Student: The target is the zinc-finger domain-containing transposase IS204/IS1001/IS1096/IS1165 from Cyanophyceae: MASTRELKILTQLLNLEGIKVISFRQYKGLGIILQIESVSNESICPRCGIKTRQLHQNHKYIIKDLPWGEQQVFLEINKRQFKCKKCQKPFTEDLYFVAKRRKYTKRLANKTVKELLKSDIQTIAIKGNLTTGEIEKMLQDASRENTD

The starting design is a 94-residue minibinder: GFEEMLEYMKENGLTATQAFFMTMDSDQILEFFDENRDEIADELGEDEVDDLREKAEEYVKDLYGDDEDYDDDDIVDYYLDYLERAIDELVENQ

This is the structural model for those sequences.
Amino acid sequence: MASTRELKILTQLLNLEGIKVISFRQYKGLGIILQIESVSNESICPRCGIKTRQLHQNHKYIIKDLPWGEQQVFLEINKRQFKCKKCQKPFTEDLYFVAKRRKYTKRLANKTVKELLKSDIQTIAIKGNLTTGEIEKMLQDASRENTD
Amino acid sequence: GFEEMLEYMKENGLTATQAFFMTMDSDQILEFFDENRDEIADELGEDEVDDLREKAEEYVKDLYGDDEDYDDDDIVDYYLDYLERAIDELVENQ
């Protein structure tokens, strides 16, 4: 069982604004899962801009992040859906550190794309425990950003 | 196979979400379900598997509305979530 001090240190090392680590577990041969949550209990409706705390439902996500040395790091979060009081329609909270529809952090994607300048996709996939499909999507995302 | 995935989950104390997404991307998970459809349907029910895809489509349409700013990737994401929840219930009931 992780102590409060350990969780605070992990939160600081993770270094994601507004995100705290609430527990962790190491899985032999797989890596470490950091259970994270947002510190805020509210979100802003993208349609009308009104804040809401009314939860609709949650979806559990596993997100790959930068490894700690040779240790693979996974972030597990209950991604929240809120219900706007004005629109009476649900919306999904935005996670700034993950691109829409992706299961890896933006910083992992950025580092991976930079490493592709010096290596091939198969080598990077093996070293980073990434699928070639994930790396291809990282490249697609980087291409769109450069045309902007 | 599917039976091997269930044993993997039990042996390592993993949820379906953890077991699938720590090692596979969404496309690989869809392929896994497709390749193991008969085995999965035997455990969950053929109509249940089809109903979950339709349920995901209906949910995504309700979430985004008629402006159609969603795509097939959104539907797949919720379909996988529903399947993973059903698999977790299967494991819990054994």

Where do they meet?

Tutor: The binder's Phe21 and Met22 cover a hydrophobic patch formed by target Leu30, Ile33, Ile62 and Phe74. Binder aspartates pair with target Arg101 and Lys103 and hydrogen-bond to target His59, Tyr61 and Thr131. All structures and outcomes here come from prediction, not measurement. Each candidate is built on, and compared with, the best design so far, the reference.

Student: What is the expected outcome of the binder swaps Asp74Glu/Arg85Tyr?

Tutor: Binding is likely much impaired. In the reference, binder Asp74 forms a salt bridge with target Arg101, and binder Arg85 hydrogen-bonds to the backbone of target Asn58. Glutamate keeps the charge but reaches farther, which may spoil the fit, though there is no reliable pose to check.

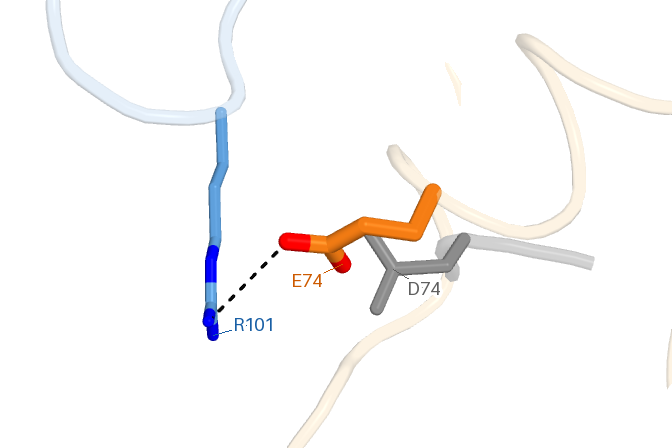
Asp74Glu beside target Arg101, with the old side chain gray, the new one orange and the target blue. The close-ups each come from a single predicted structure, whose polar contacts are dashed; only those that persist from model to model count as bonds in the text.

Student: What does Phe21Glu/Met22Tyr/Gly65Trp do to binding?

Tutor: It is predicted to weaken it. Binder Glu21 pairs with target Lys103 but gives up Ile62. Binder Tyr22 adds target Ile62 and a hydrogen bond to Glu76, while the tryptophan reaches target Arg47 and Lys89. Losing the ring at 21 may outweigh these gains.

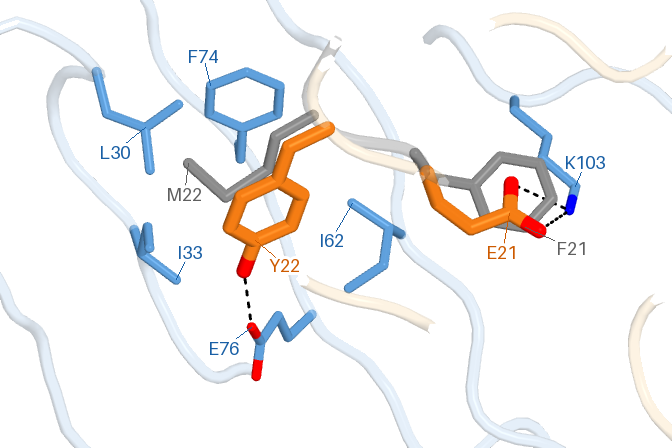
Met22Tyr and Phe21Glu with target Ile62, Glu76 and Lys103.

Student: Would Asp62Glu/Tyr78Met bind less well than the reference?

Tutor: No, about as well by prediction, so the reference stays. Binder position 62 loses only a glancing contact with target Lys89. Binder Met78 still rests against target His59 but lacks tyrosine's hydrogen bond to Gln81, suggesting that bond is dispensable.

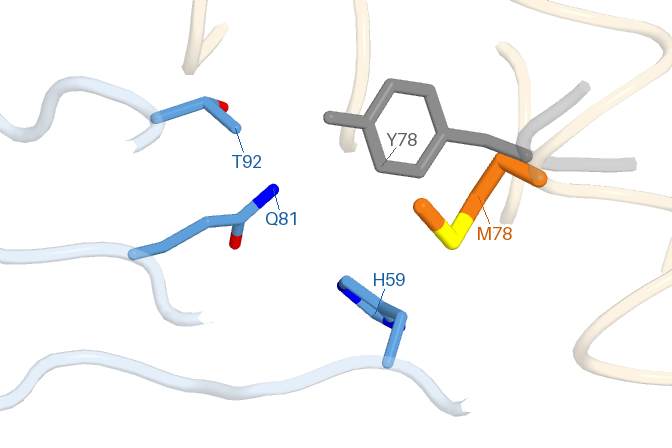
Tyr78Met with target His59, Gln81 and Thr92.

Student: Would you keep Thr15Tyr/Tyr59Phe/Asp74Ala or drop it?

Tutor: Drop it; predicted binding suffers badly, and the binder cannot be placed with confidence. Phenylalanine lacks the hydroxyl that binder Tyr59 offers target Gln57 and Gln81, and alanine cannot pair with target Arg101. Binder position 15, which grazes target Lys60 and Glu76, also grows much bulkier. Any of these could matter.

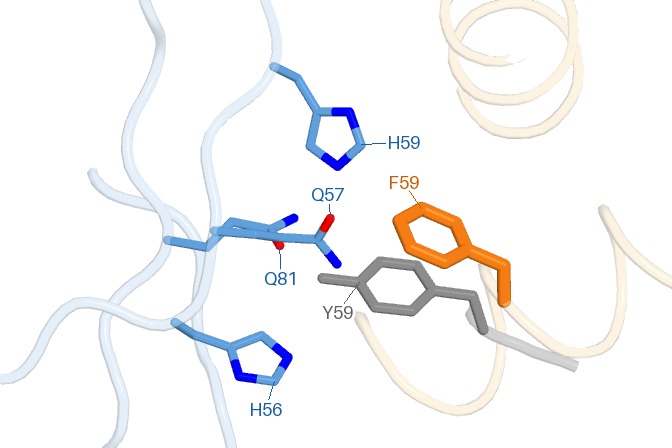
Tyr59Phe laid onto the reference pose, with target Gln57 and Gln81.

Student: How does Thr15Val/Asp27Asn/Leu63Ile change affinity?

Tutor: It probably lowers it. The valine settles against target Ile33, Lys60 and Glu76, the asparagine loses a faint contact with target Lys137, and the isoleucine meets target His59 instead of Pro90. The pose shifts, and binder Gln18 loses its hydrogen bond to target Glu76, a possible cost.

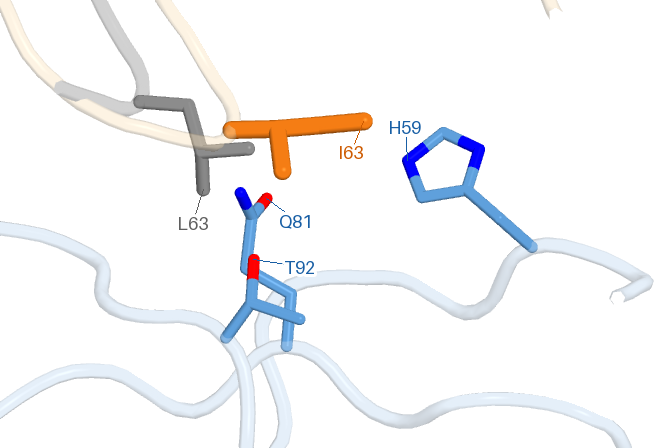
Leu63Ile with target His59, Gln81 and Thr92, the old binder laid onto the new pose.

Student: What should I expect from Asp25Leu/Tyr59Ala?

Tutor: Binding is likely far poorer than the reference's. Neither new side chain can hydrogen-bond, as binder Asp25 does with target Thr131 and binder Tyr59 with target Gln57 and Gln81. No dependable pose emerges, so that explanation is tentative.

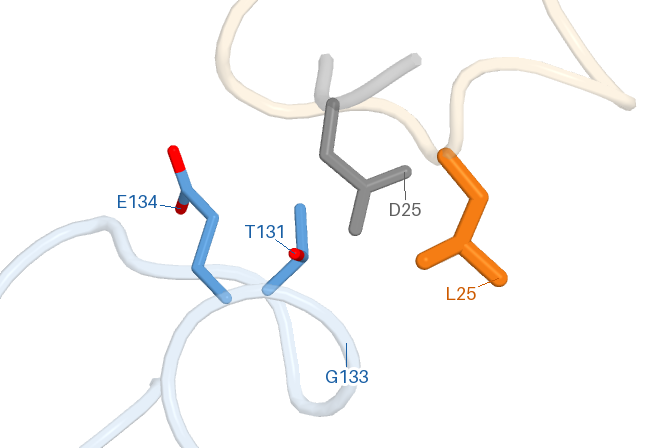
Asp25Leu with target Thr131, Gly133 and Glu134.

Student: What does Phe21Leu/Asp25Thr do?

Tutor: It weakens modelled binding. The leucine keeps target Ile62 but loses Lys103. The threonine still touches target Thr131, without the hydrogen bond or the Glu134 contact. Each seems to do only part of its predecessor's job.

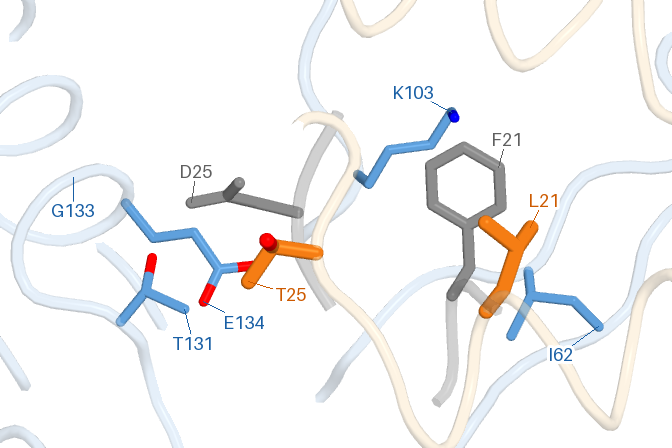
Phe21Leu and Asp25Thr with target Ile62, Lys103, Thr131 and Glu134.

Student: Would Asp74Arg/Asp77Glu bind less well?

Tutor: Yes, less well by prediction. Both swaps sit in the binder's fifth helix. Arg74 loses target Arg101, plausibly through like-charge repulsion. Binder Glu77 stays against target Tyr61 but loses the hydrogen bond there and the salt bridge to Lys103, so charge alone seems insufficient.

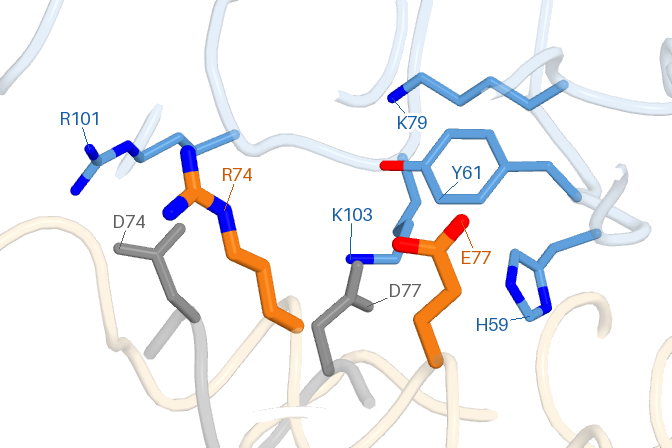
Asp77Glu and Asp74Arg with target Tyr61, Arg101 and Lys103.

Student: Keep or drop Leu63Phe/Asp74Asn/Tyr78Gln?

Tutor: Drop it; expected binding falls sharply. The swaps enlarge the side chain facing target Pro90, neutralize the partner of target Arg101, and remove the ring lying against target His59. With three changes and no trustworthy pose, the cause stays open.

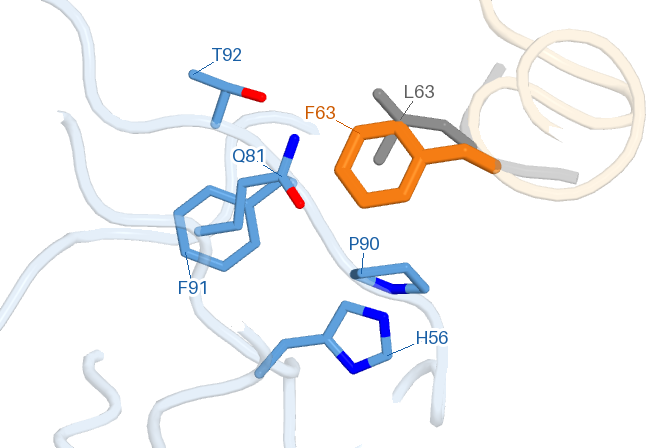
Leu63Phe laid onto the reference pose, with target Pro90, Phe91 and Thr92.

Student: How does Thr17Ser/Phe21Tyr/Asp27Gln change affinity?

Tutor: It probably raises it, and this candidate becomes the reference. Binder Tyr21 keeps a ring against target Ile62 and Lys103. The serine skims target Lys60 and Ile62 as threonine does, and the glutamine has no stable partner. Elsewhere, binder Asn12 gains target Leu30, binder Glu68 pairs with target Lys100, and binder Asp69's backbone bonds to target Arg101. The benefit may be indirect, and no single swap can claim it.

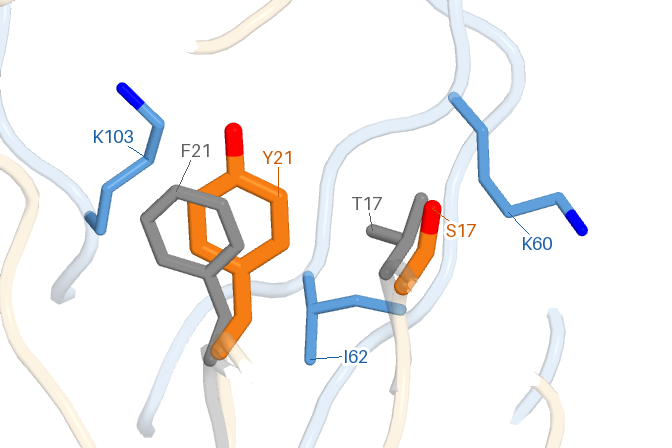
Phe21Tyr and Thr17Ser with target Lys60, Ile62 and Lys103.

Student: What is expected of Asp77Trp/Tyr78His against this new reference?

Tutor: Binding is likely impaired. The tryptophan lies against target His59 and Tyr61 but forfeits aspartate's hydrogen bond to Tyr61 and salt bridge to Lys103. The histidine loses target His59 and Gln81. Bulk seems a poor substitute for those polar contacts.

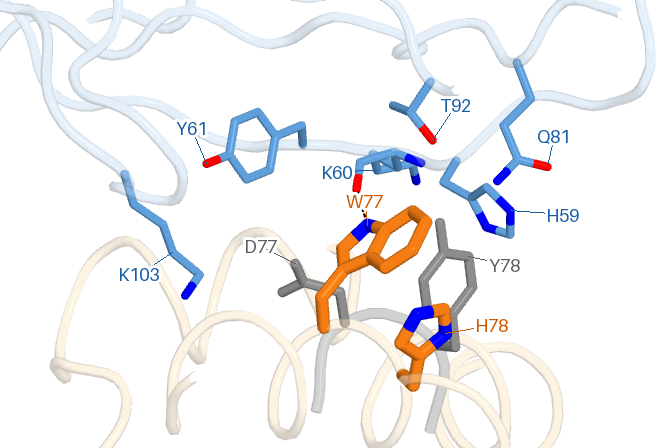
Asp77Trp and Tyr78His with target His59, Tyr61, Gln81 and Lys103.

Student: What does Gln18Glu/Asp74Phe do to binding?

Tutor: It is predicted to weaken it greatly. Binder Glu18 gains a salt bridge with target Arg25 but sets a negative charge beside target Glu76, glutamine's hydrogen-bond partner. Binder Phe74 touches target Arg101 without pairing with its charge. Both changes plausibly hurt.

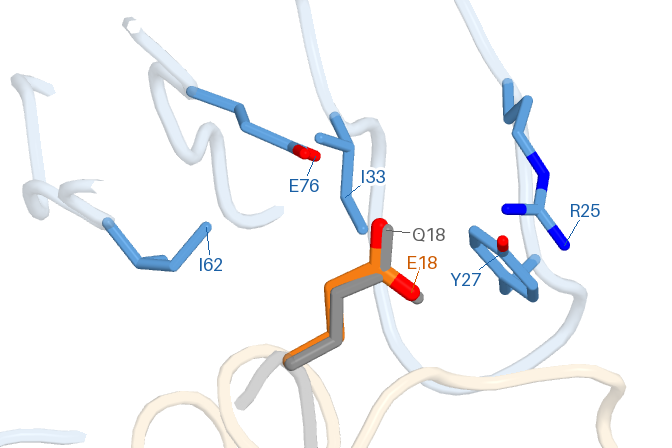
Gln18Glu with target Arg25, Ile33, Ile62 and Glu76.

Student: Would Met22Gln/Ser26Gln bind less well?

Tutor: Yes, that is the prediction. Binder Gln22 keeps target Phe74 and adds Leu30 and a backbone hydrogen bond to Asn129, but a polar amide may suit this greasy patch poorly. Binder position 26 still only brushes target Lys103, while binder Tyr21 loses its contact with that lysine.

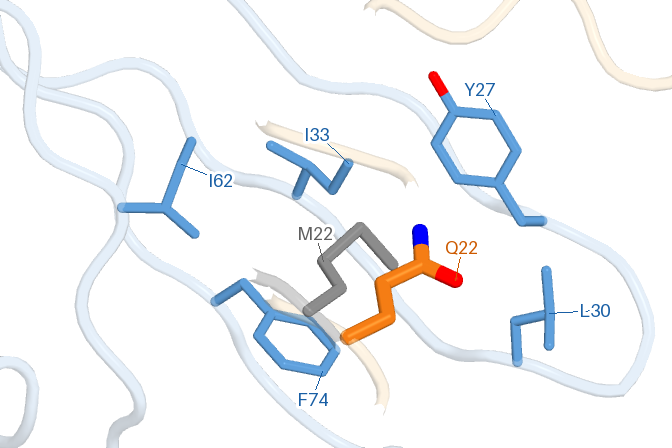
Met22Gln with target Leu30, Ile33 and Phe74.

Student: Would you keep Glu7Lys/Asp69Glu or drop it?

Tutor: Keep it; predicted binding improves, making it the reference. The swapped residues' contacts don't explain why: binder position 7 has no lasting partner either way, and 69 keeps its backbone bond to target Arg101. The loop may settle differently, since binder Tyr64 now meets target Arg101 and binder Asp71 pairs with target Arg102 and Lys137, although binder Leu63 leaves target Pro90.

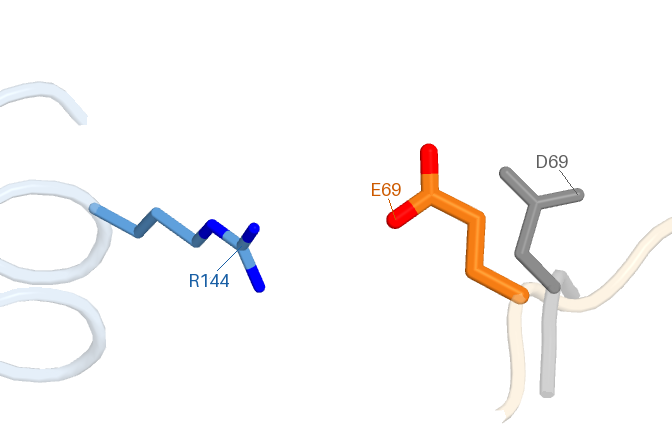
Asp69Glu with target Arg144, the old binder laid onto the new pose.

Student: How does Asp25His/Tyr64Ala/Glu68Trp change affinity?

Tutor: It probably lowers it steeply. The histidine hydrogen-bonds to target Lys64 instead of Thr131. Target Arg101 loses both binder Tyr64's packing and its salt bridge with binder Glu68, and binder Asp71 and Asp73 part from target Arg102. The acidic stretch appears to lose much of its hold.

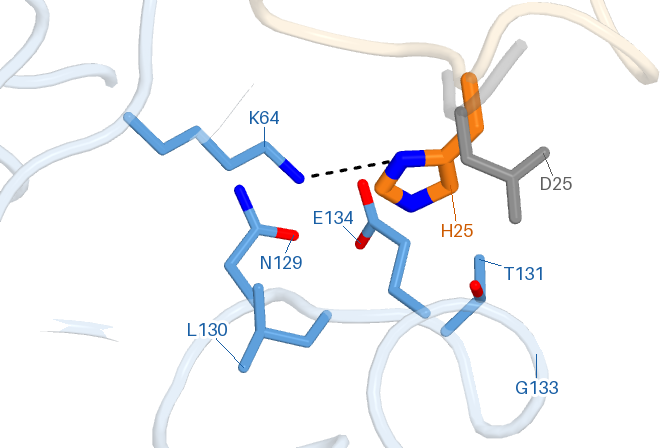
Asp25His with target Lys64, Leu130 and Thr131.

Student: What is the expected outcome of Asn12Leu/Gln18Tyr/Glu68Asp?

Tutor: Binding is likely much impaired. Binder position 12 remains peripheral, and binder Tyr18 keeps the hydrogen bond to target Glu76 while adding Tyr27. However, the binder's shorter Asp68 loses target Arg101, as does its Tyr64. That may be the cost, though the larger residue at 18 could contribute.

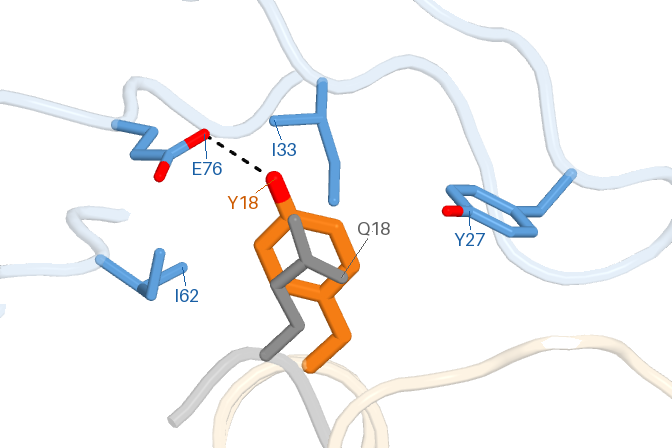
Gln18Tyr with target Tyr27, Ile33, Ile62 and Glu76.

Student: Which design comes out best overall?

Tutor: The one carrying Glu7Lys/Thr17Ser/Phe21Tyr/Asp27Gln/Asp69Glu, which has a confidently modelled interface and is predicted to bind far better than the start: GFEEMLKYMKENGLTASQAFYMTMDSQQILEFFDENRDEIADELGEDEVDDLREKAEEYVKDLYGDDEEYDDDDIVDYYLDYLERAIDELVENQ

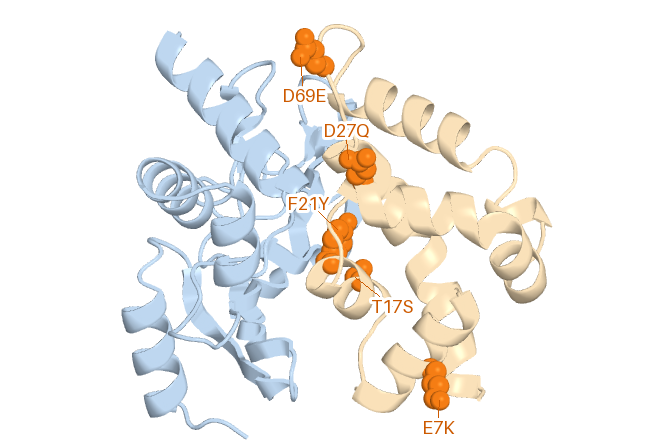
The final complex, with the target pale blue, the binder pale orange and side chains that differ from the start as orange spheres.

Student: What does this target want from a binder?

Tutor: At the hydrophobic patch, the predictions favor an aromatic ring at binder position 21 and methionine at 22, with neutral Gln18 bonding to target Glu76. They also favor a set of binder acids: Glu68 and Asp74 for target Arg101, Asp71 and Asp73 for target Arg102 and Lys137, and Asp77 for target Tyr61 and Lys103. Binder Tyr64 adds packing on target Arg101, while binder Asp25, Tyr59 and Asp81 hydrogen-bond to target Thr131, Gln81 and His59 respectively. Binder position 78 appears to tolerate methionine.

They disfavor candidates that put an acid at binder position 18 or 21, replace Asp25 or Tyr59, or alter the acids at 68, 74 and 77, even in length alone. Because the swaps always come in groups, each of these preferences is an inference.